The target is the bacterial competence protein ComFB: MMRFDSIHNYYETLVVRELIQTFVEDIRDMDEDYLQDIVCIALNMLPSRYVRHDVDMAFFLTTNERIEMDKAVADAVIKAKKHVDEQYDEDDGANRANTF

The starting design is a 93-residue minibinder: SKKKMLSKKEQKKIVKKLVKQAEKILEEYKKDKDVYKTEYKARKILKKIMKLYGRIDKDIMVTLLSLAANLASIDIDEKKAEKAIEKLKKAVA

In silico complex, binder last:
């Protein structure tokens, strides 16, 4: 059986970590589709970094590269959430938080 | 879309396992203060937690996510991590 389950974008967990850290109070009310929309948009703003294992990249990054990646992720997450919220909140701003 | 919730017994079992892993990561960090090693290990746990989204109790899920994200940061808040671990242990006792 051909196994592609391990192949993933290195940025995936960085985006999720950032989303949780920035919006922790909102997570309880976010459904999975809303979170996935944000993650997808954020990932599409970031370079593709496909790996089989995170270790293939994590231990070879310099401190400056880690800082630059974290900055890019933070910017992408903020822009992605703003984009999703604007699409969902255009007609009904505050009430979109109840459904997303 | 609705996912299958794990049974309460299954949730207790897997959450206990994740809490032990997070606790070990925190204990090692307290000893060596190696932020990058801690980040790497915490991101592995975060991946496991994400696979449970929608399949375990929401409050447990949020607490696990917050714990893993904290341990995966460069600014680890040890007291907050300890409180989250204690809360999770009580929830699955």

The site is mostly helical. One stretch of the target presents Tyr10, Thr13, Leu14, Val16, Arg17, Ile20 and Gln21, then continues through Ile27 and Arg28 to Met30, Glu32 and Leu35. A second stretch, around Asp54 and Arg66, completes it. The binder meets this mix of greasy and charged side chains mainly with its second and third helices and the loops that follow them. All structures and binding changes here are predictions from a computational model, not experimental observations.

Each step mutates the binder and is compared with the baseline, the best design up to that point.

The first step changes alanine 69 to valine and serine 73 to isoleucine, and the pair is predicted to be harmful. Ala69, on the binder's third helix, rests on target Ile20 and has a backbone hydrogen bond to Gln21. Val69 lies against the target's Thr13 and Arg17 instead, and Ile73, in the following loop, also leans on Arg17. The binder shifts, and its Glu39 loses salt bridges to target Arg17 and Arg66 and ends up near Asp54, a like charge. Added bulk may be displacing the binder, though either mutation could be responsible. Neither is kept.

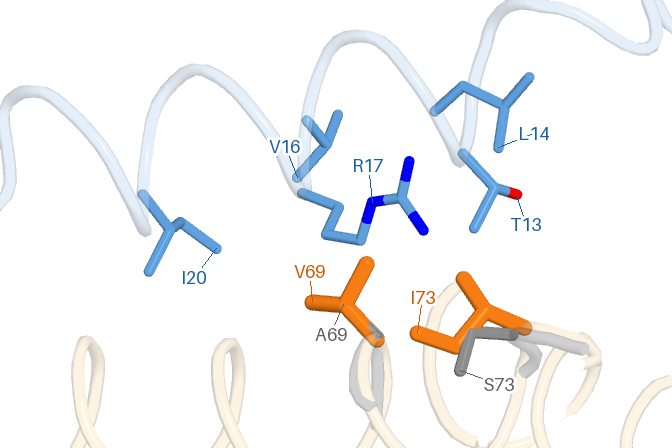
Alanine 69 to valine and serine 73 to isoleucine near target Thr13, Arg17 and Ile20, with the old binder laid onto the new pose, old side chains gray, new ones orange and target residues blue. Here and below, any dashes link polar atoms that lie close in one sampled model; the text goes by what most predictions agree on, which may be fewer bonds.

Changing alanine 69 to histidine is predicted to diminish binding sharply. The model cannot place this variant with confidence, so there are no new contacts to interpret. A plausible reading is that an imidazole ring will not fit where a methyl group sits against target Ile20.

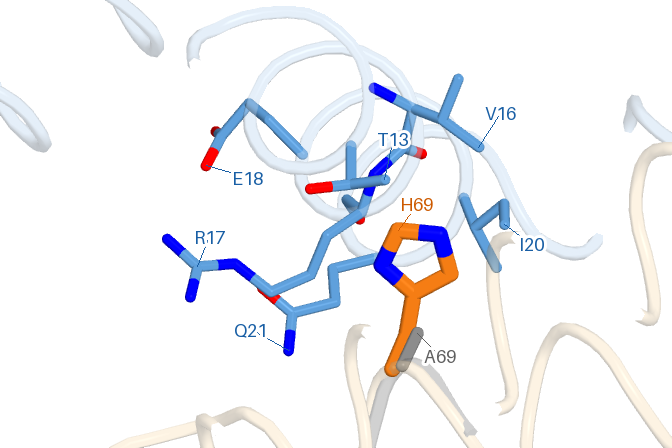
Alanine 69 to histidine, laid onto the earlier design's pose beside target Arg17, Ile20 and Gln21.

With alanine 69 to glycine, predicted binding is reduced. Gly69 only grazes the target's Arg17 and Gln21, the contact with Ile20 disappears, and binder Tyr40, Leu46 and Ala72 each lose some packing. Glycine also tends to loosen helices. The position seems to need a side chain, but a very small one, so alanine stays.

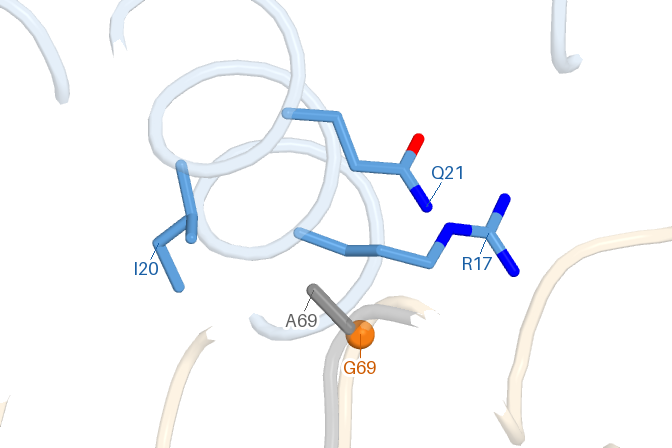
Alanine 69 to glycine, with target Arg17, Ile20 and Gln21.

Next comes tyrosine 53 to arginine, which is expected to hurt badly. Tyr53, in the loop between the binder's second and third helices, lies against target Glu32 and Leu35 and hydrogen bonds to the backbone of Met30. The arginine variant has no reliable docked structure. Despite the acidic neighbour, a flexible positive side chain is probably a poor substitute for a flat ring that both packs and positions a hydroxyl.

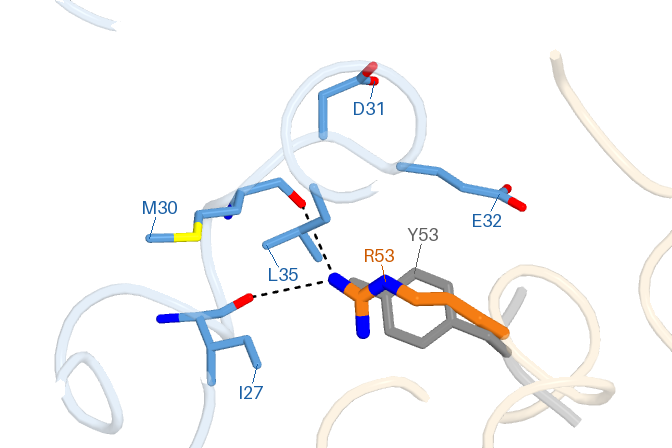
Tyrosine 53 to arginine, with target Ile27, Met30, Glu32 and Leu35.

Combining tyrosine 36 to glutamine with valine 62 to aspartate makes the design far less likely to bind, by the model. In the baseline, Tyr36 on the second helix rests on target Arg66, and Val62 on the third sits against target Ile27 and Arg28. Again the placement is too uncertain to read. Losing a ring could be costly, as could pressing a carboxylate against an isoleucine, and this step cannot separate the two.

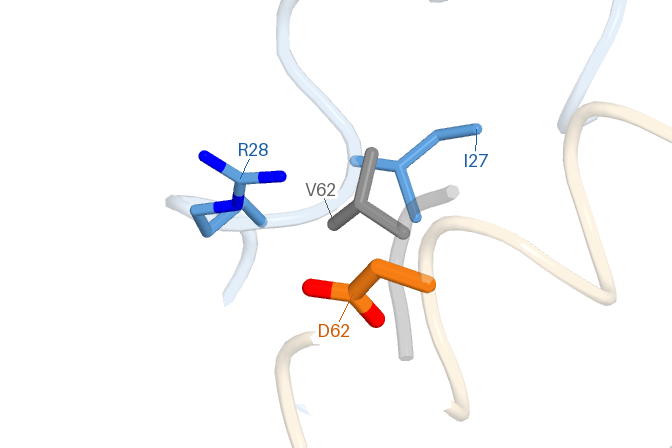
Valine 62 to aspartate, with target Ile27 and Arg28.

The mutation of alanine 72 to isoleucine is predicted to boost binding. Ala72, just past the third helix, touches target Arg17 and has a backbone hydrogen bond to it. Ile72 still packs there, while the backbone bond moves to target Arg66. Elsewhere, binder Arg43 gains a salt bridge to target Asp54 and binder Ile74 reaches target Ile67, although binder Glu39 loses its pairing with Arg17. The larger hydrophobic group probably covers more of the arginine's aliphatic stem. This becomes the baseline.

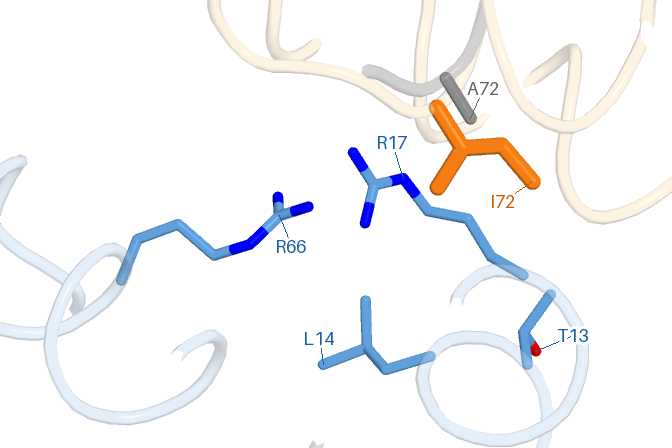
Alanine 72 to isoleucine, with target Thr13, Leu14, Arg17 and Arg66.

In the same loop, serine 73 to threonine together with isoleucine 74 to leucine is predicted to be helpful. Ser73 has no persistent contact, whereas Thr73 brushes the target's Arg17, Gln21 and Arg66. Leu74 keeps the packing on target Arg66 but gives up Ile67, and binder Ile72 loses its backbone bond to Arg66. These contacts do not obviously explain the gain. Both mutations are carried forward.

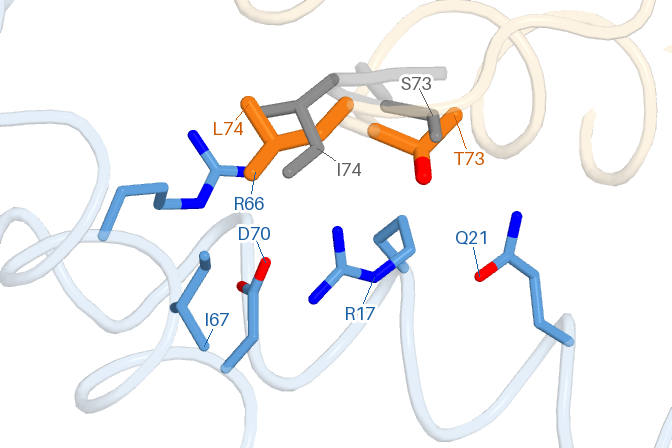
Serine 73 to threonine and isoleucine 74 to leucine, with target Arg17, Gln21, Arg66 and Ile67.

For arginine 43 to serine plus isoleucine 45 to valine, both on the second helix, predicted binding is improved. Arg43 looks important: it hydrogen bonds to the backbone of target Tyr10, lies across Tyr10, Thr13 and Leu14, and forms a salt bridge with Asp54. Ser43 hardly reaches the target, and position 45 has no lasting contact before or after. However, binder Tyr36 now meets target Met57 and binder Thr73 settles on target Arg17, while Ala69 loses its backbone bond to Gln21. Removing a long side chain may let the surrounding surfaces seat better, but neither mutation is tested alone. Both join the baseline.

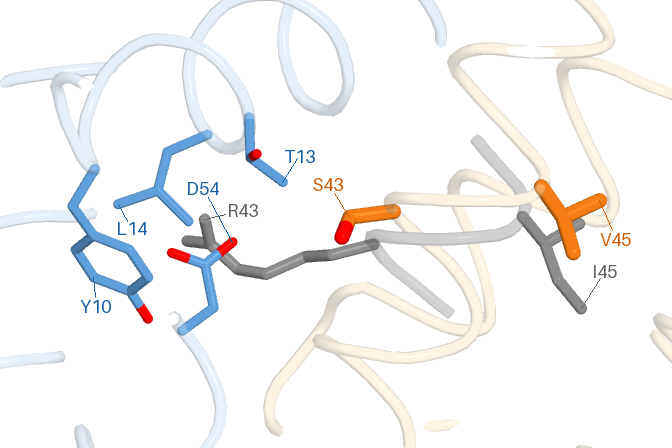
Arginine 43 to serine and isoleucine 45 to valine, with target Tyr10, Thr13, Leu14 and Asp54.

Pairing glutamate 39 to threonine with isoleucine 72 to methionine is expected to hurt. In the current baseline, Glu39 on the second helix packs against and hydrogen bonds to target Tyr10, and forms a salt bridge with Arg66. Thr39, shorter and neutral, only skims Arg66. Met72 preserves the isoleucine's packing on target Thr13 and Arg17, so the lost glutamate is the likelier cause, although this is not isolated. The baseline stands.

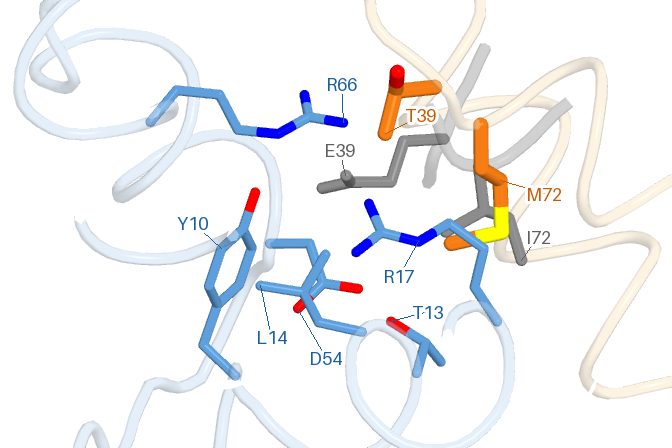
Glutamate 39 to threonine and isoleucine 72 to methionine, with target Tyr10, Thr13, Arg17 and Arg66.

On its own, glutamate 39 to arginine is predicted to be very harmful. Arg39 finds target Leu14 and a new salt bridge with Asp70, but it abandons Tyr10 and Arg66 and brings a positive charge close to Arg17. The binder's Ile72 and Thr73 also lose contacts with that arginine. The new ion pair apparently cannot pay for reversing the charge between the target's Arg17 and Arg66.

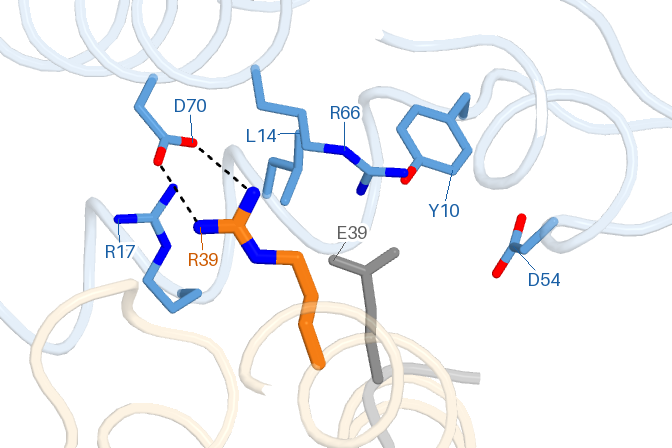
Glutamate 39 to arginine, with target Tyr10, Leu14, Arg17, Arg66 and Asp70.

After methionine 50 to glutamate and aspartate 59 to glutamate, predicted binding is essentially unchanged. Met50, on the second helix, has no stable contact in this baseline, and Glu50 only grazes target Val16. On the third helix, Glu59 keeps the aspartate's salt bridge to target Arg28 and adds some packing against it. Either acid seems able to reach that arginine. With no clear gain, the pair is not adopted.

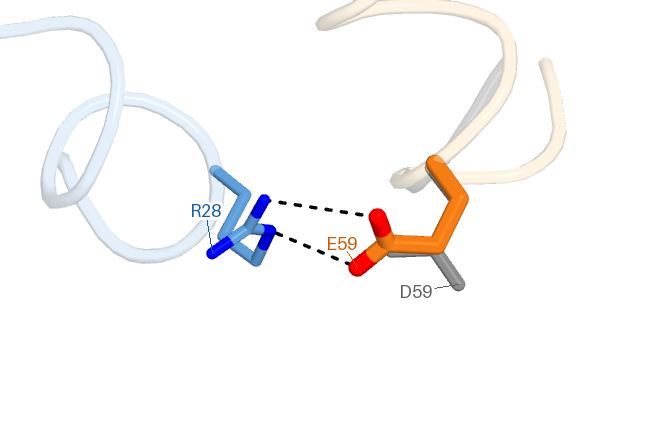
Aspartate 59 to glutamate, with target Arg28.

The step of methionine 50 to glutamine with isoleucine 72 to leucine is predicted to be harmless, but no better than the baseline. Gln50 just brushes target Val16. Leu72 covers the target's Thr13 and Arg17 as isoleucine does, with its backbone hydrogen bond going to Arg66 in place of Arg17. This suggests that hydrophobic size at 72 matters more than the exact branching. Met50 and Ile72 remain.

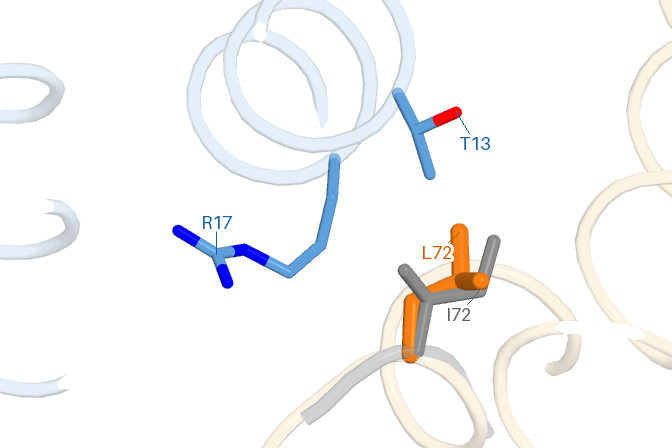
Isoleucine 72 to leucine, with target Thr13 and Arg17.

Making glutamate 39 to alanine alongside valine 62 to isoleucine is predicted to diminish binding greatly. Ala39 cannot supply the hydrogen bond to target Tyr10 or the salt bridge to Arg66. Ile62, though larger than valine, loses target Ile27 and retains only Arg28. Either change could contribute, and both are dropped.

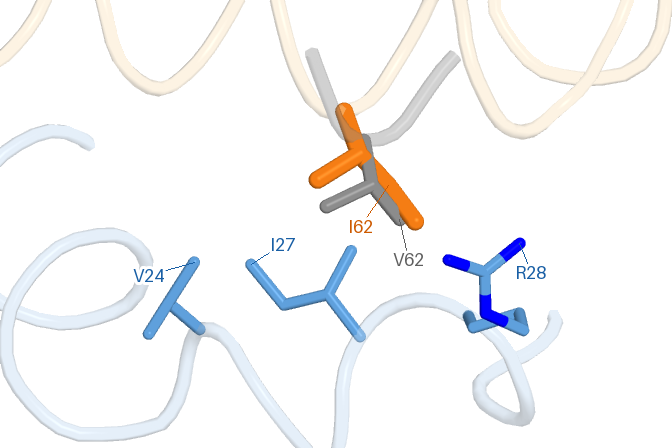
Valine 62 to isoleucine, with target Val24, Ile27 and Arg28.

With glutamate 39 to tryptophan, the design is much less likely to bind, by the model. The indole comes near the target's Tyr10, Thr13, Arg17, Asp54 and Arg66 without engaging any of them firmly, and binder Tyr36, Tyr40 and Ala69 all lose some packing. Short, bulky and positive replacements have all given up the bonds to Tyr10 and Arg66, which points to a specific need for the carboxylate.

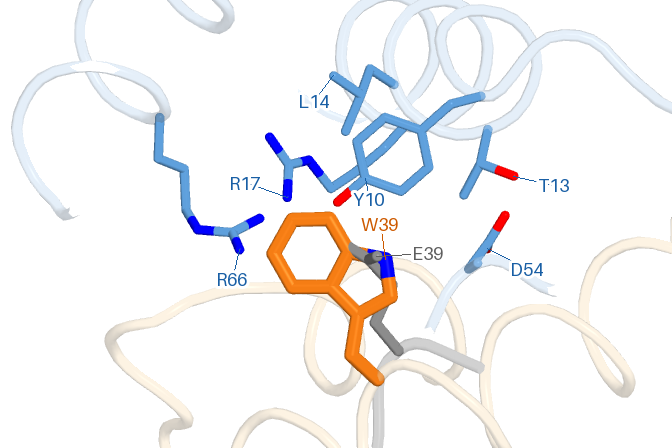
Glutamate 39 to tryptophan, with target Tyr10, Thr13, Arg17, Asp54 and Arg66.

Predicted binding is strongly reduced by isoleucine 72 to glutamate. An acid beside target Arg17 might seem a natural match, yet Glu72 forms no salt bridge. It retains the backbone hydrogen bond to Arg17 and loses the packing on both Thr13 and Arg17. It is binder Glu39 that pairs with Arg17, while losing its packing on target Tyr10. Position 72 appears to serve by covering surface, which a charged group does poorly.

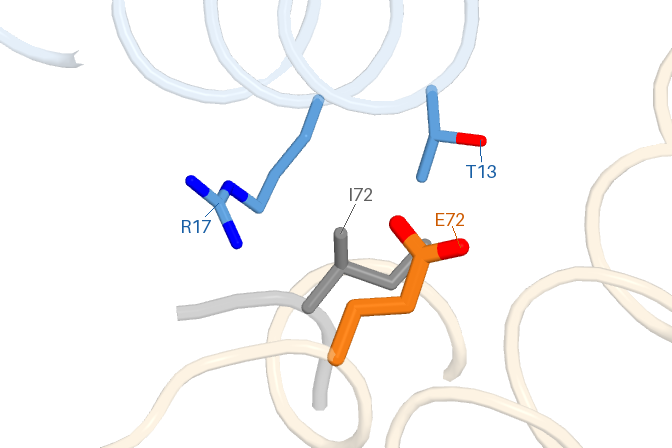
Isoleucine 72 to glutamate, with target Thr13 and Arg17.

Combining tyrosine 36 to tryptophan with isoleucine 72 to glutamate is predicted to be harmful, though less so than the glutamate alone. Trp36 keeps the tyrosine's contacts with target Ala58 and Arg66 and exchanges Met57 for Leu61. Here Glu72 does pack on the target's Thr13 and Arg17, and it hydrogen bonds to Thr13. The larger ring may partly offset the acid's cost, but its effect alongside Ile72 is untested. The baseline is retained.

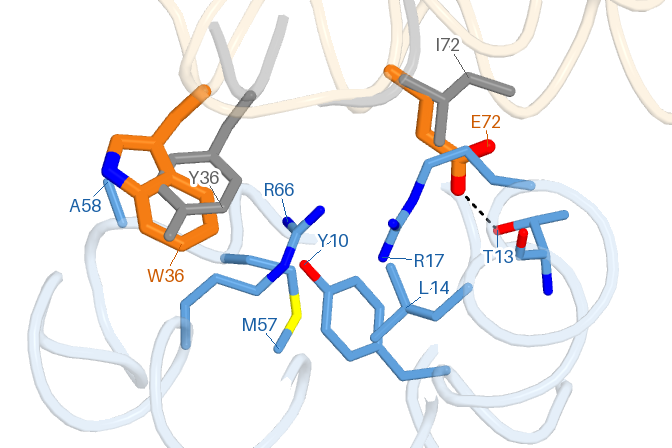
Tyrosine 36 to tryptophan and isoleucine 72 to glutamate, with target Thr13, Arg17, Met57, Ala58 and Arg66.

The best design overall carries arginine 43 to serine, isoleucine 45 to valine, alanine 72 to isoleucine, serine 73 to threonine and isoleucine 74 to leucine. It is predicted to bind far better than the start, and its interface is modelled with confidence.

Its sequence is: SKKKMLSKKEQKKIVKKLVKQAEKILEEYKKDKDVYKTEYKASKVLKKIMKLYGRIDKDIMVTLLSLAANLITLDIDEKKAEKAIEKLKKAVA

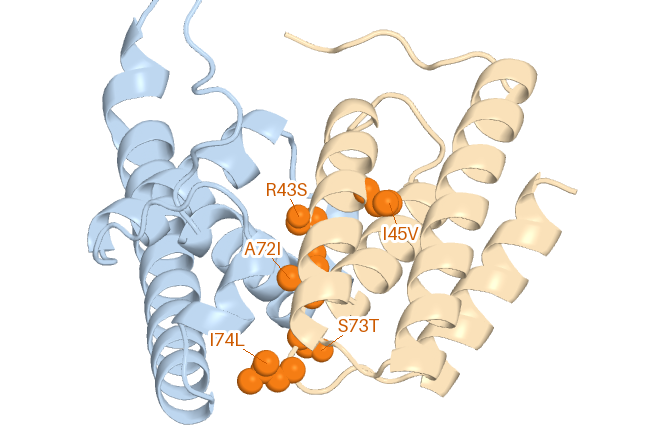
The whole final complex, with the target pale blue, the binder pale orange and the side chains that differ from the start as orange spheres.

For this target, the predictions favor a binder that covers the stems of the exposed arginines and places its acids selectively. Binder position 39 needs glutamate to link target Tyr10 and Arg66, and position 59 can offer either acid to Arg28. Position 72 prefers isoleucine or leucine over target Thr13 and Arg17, followed by Thr73 on Arg17 and Leu74 on Arg66. Alanine suits the close approach of position 69 to target Ile20, and Tyr53 anchors the end near target Met30 and Leu35. On evidence from paired mutations, the predictions also favor an aromatic ring at 36, valine at 62 against target Ile27, and serine at 43 with valine at 45, while position 50 appears tolerant.

The changes to avoid are bulk or glycine at 69, arginine at 53, glutamate at 72 and any of the tested replacements for Glu39. A nearby opposite charge on the target does not by itself justify giving up a well-packed side chain.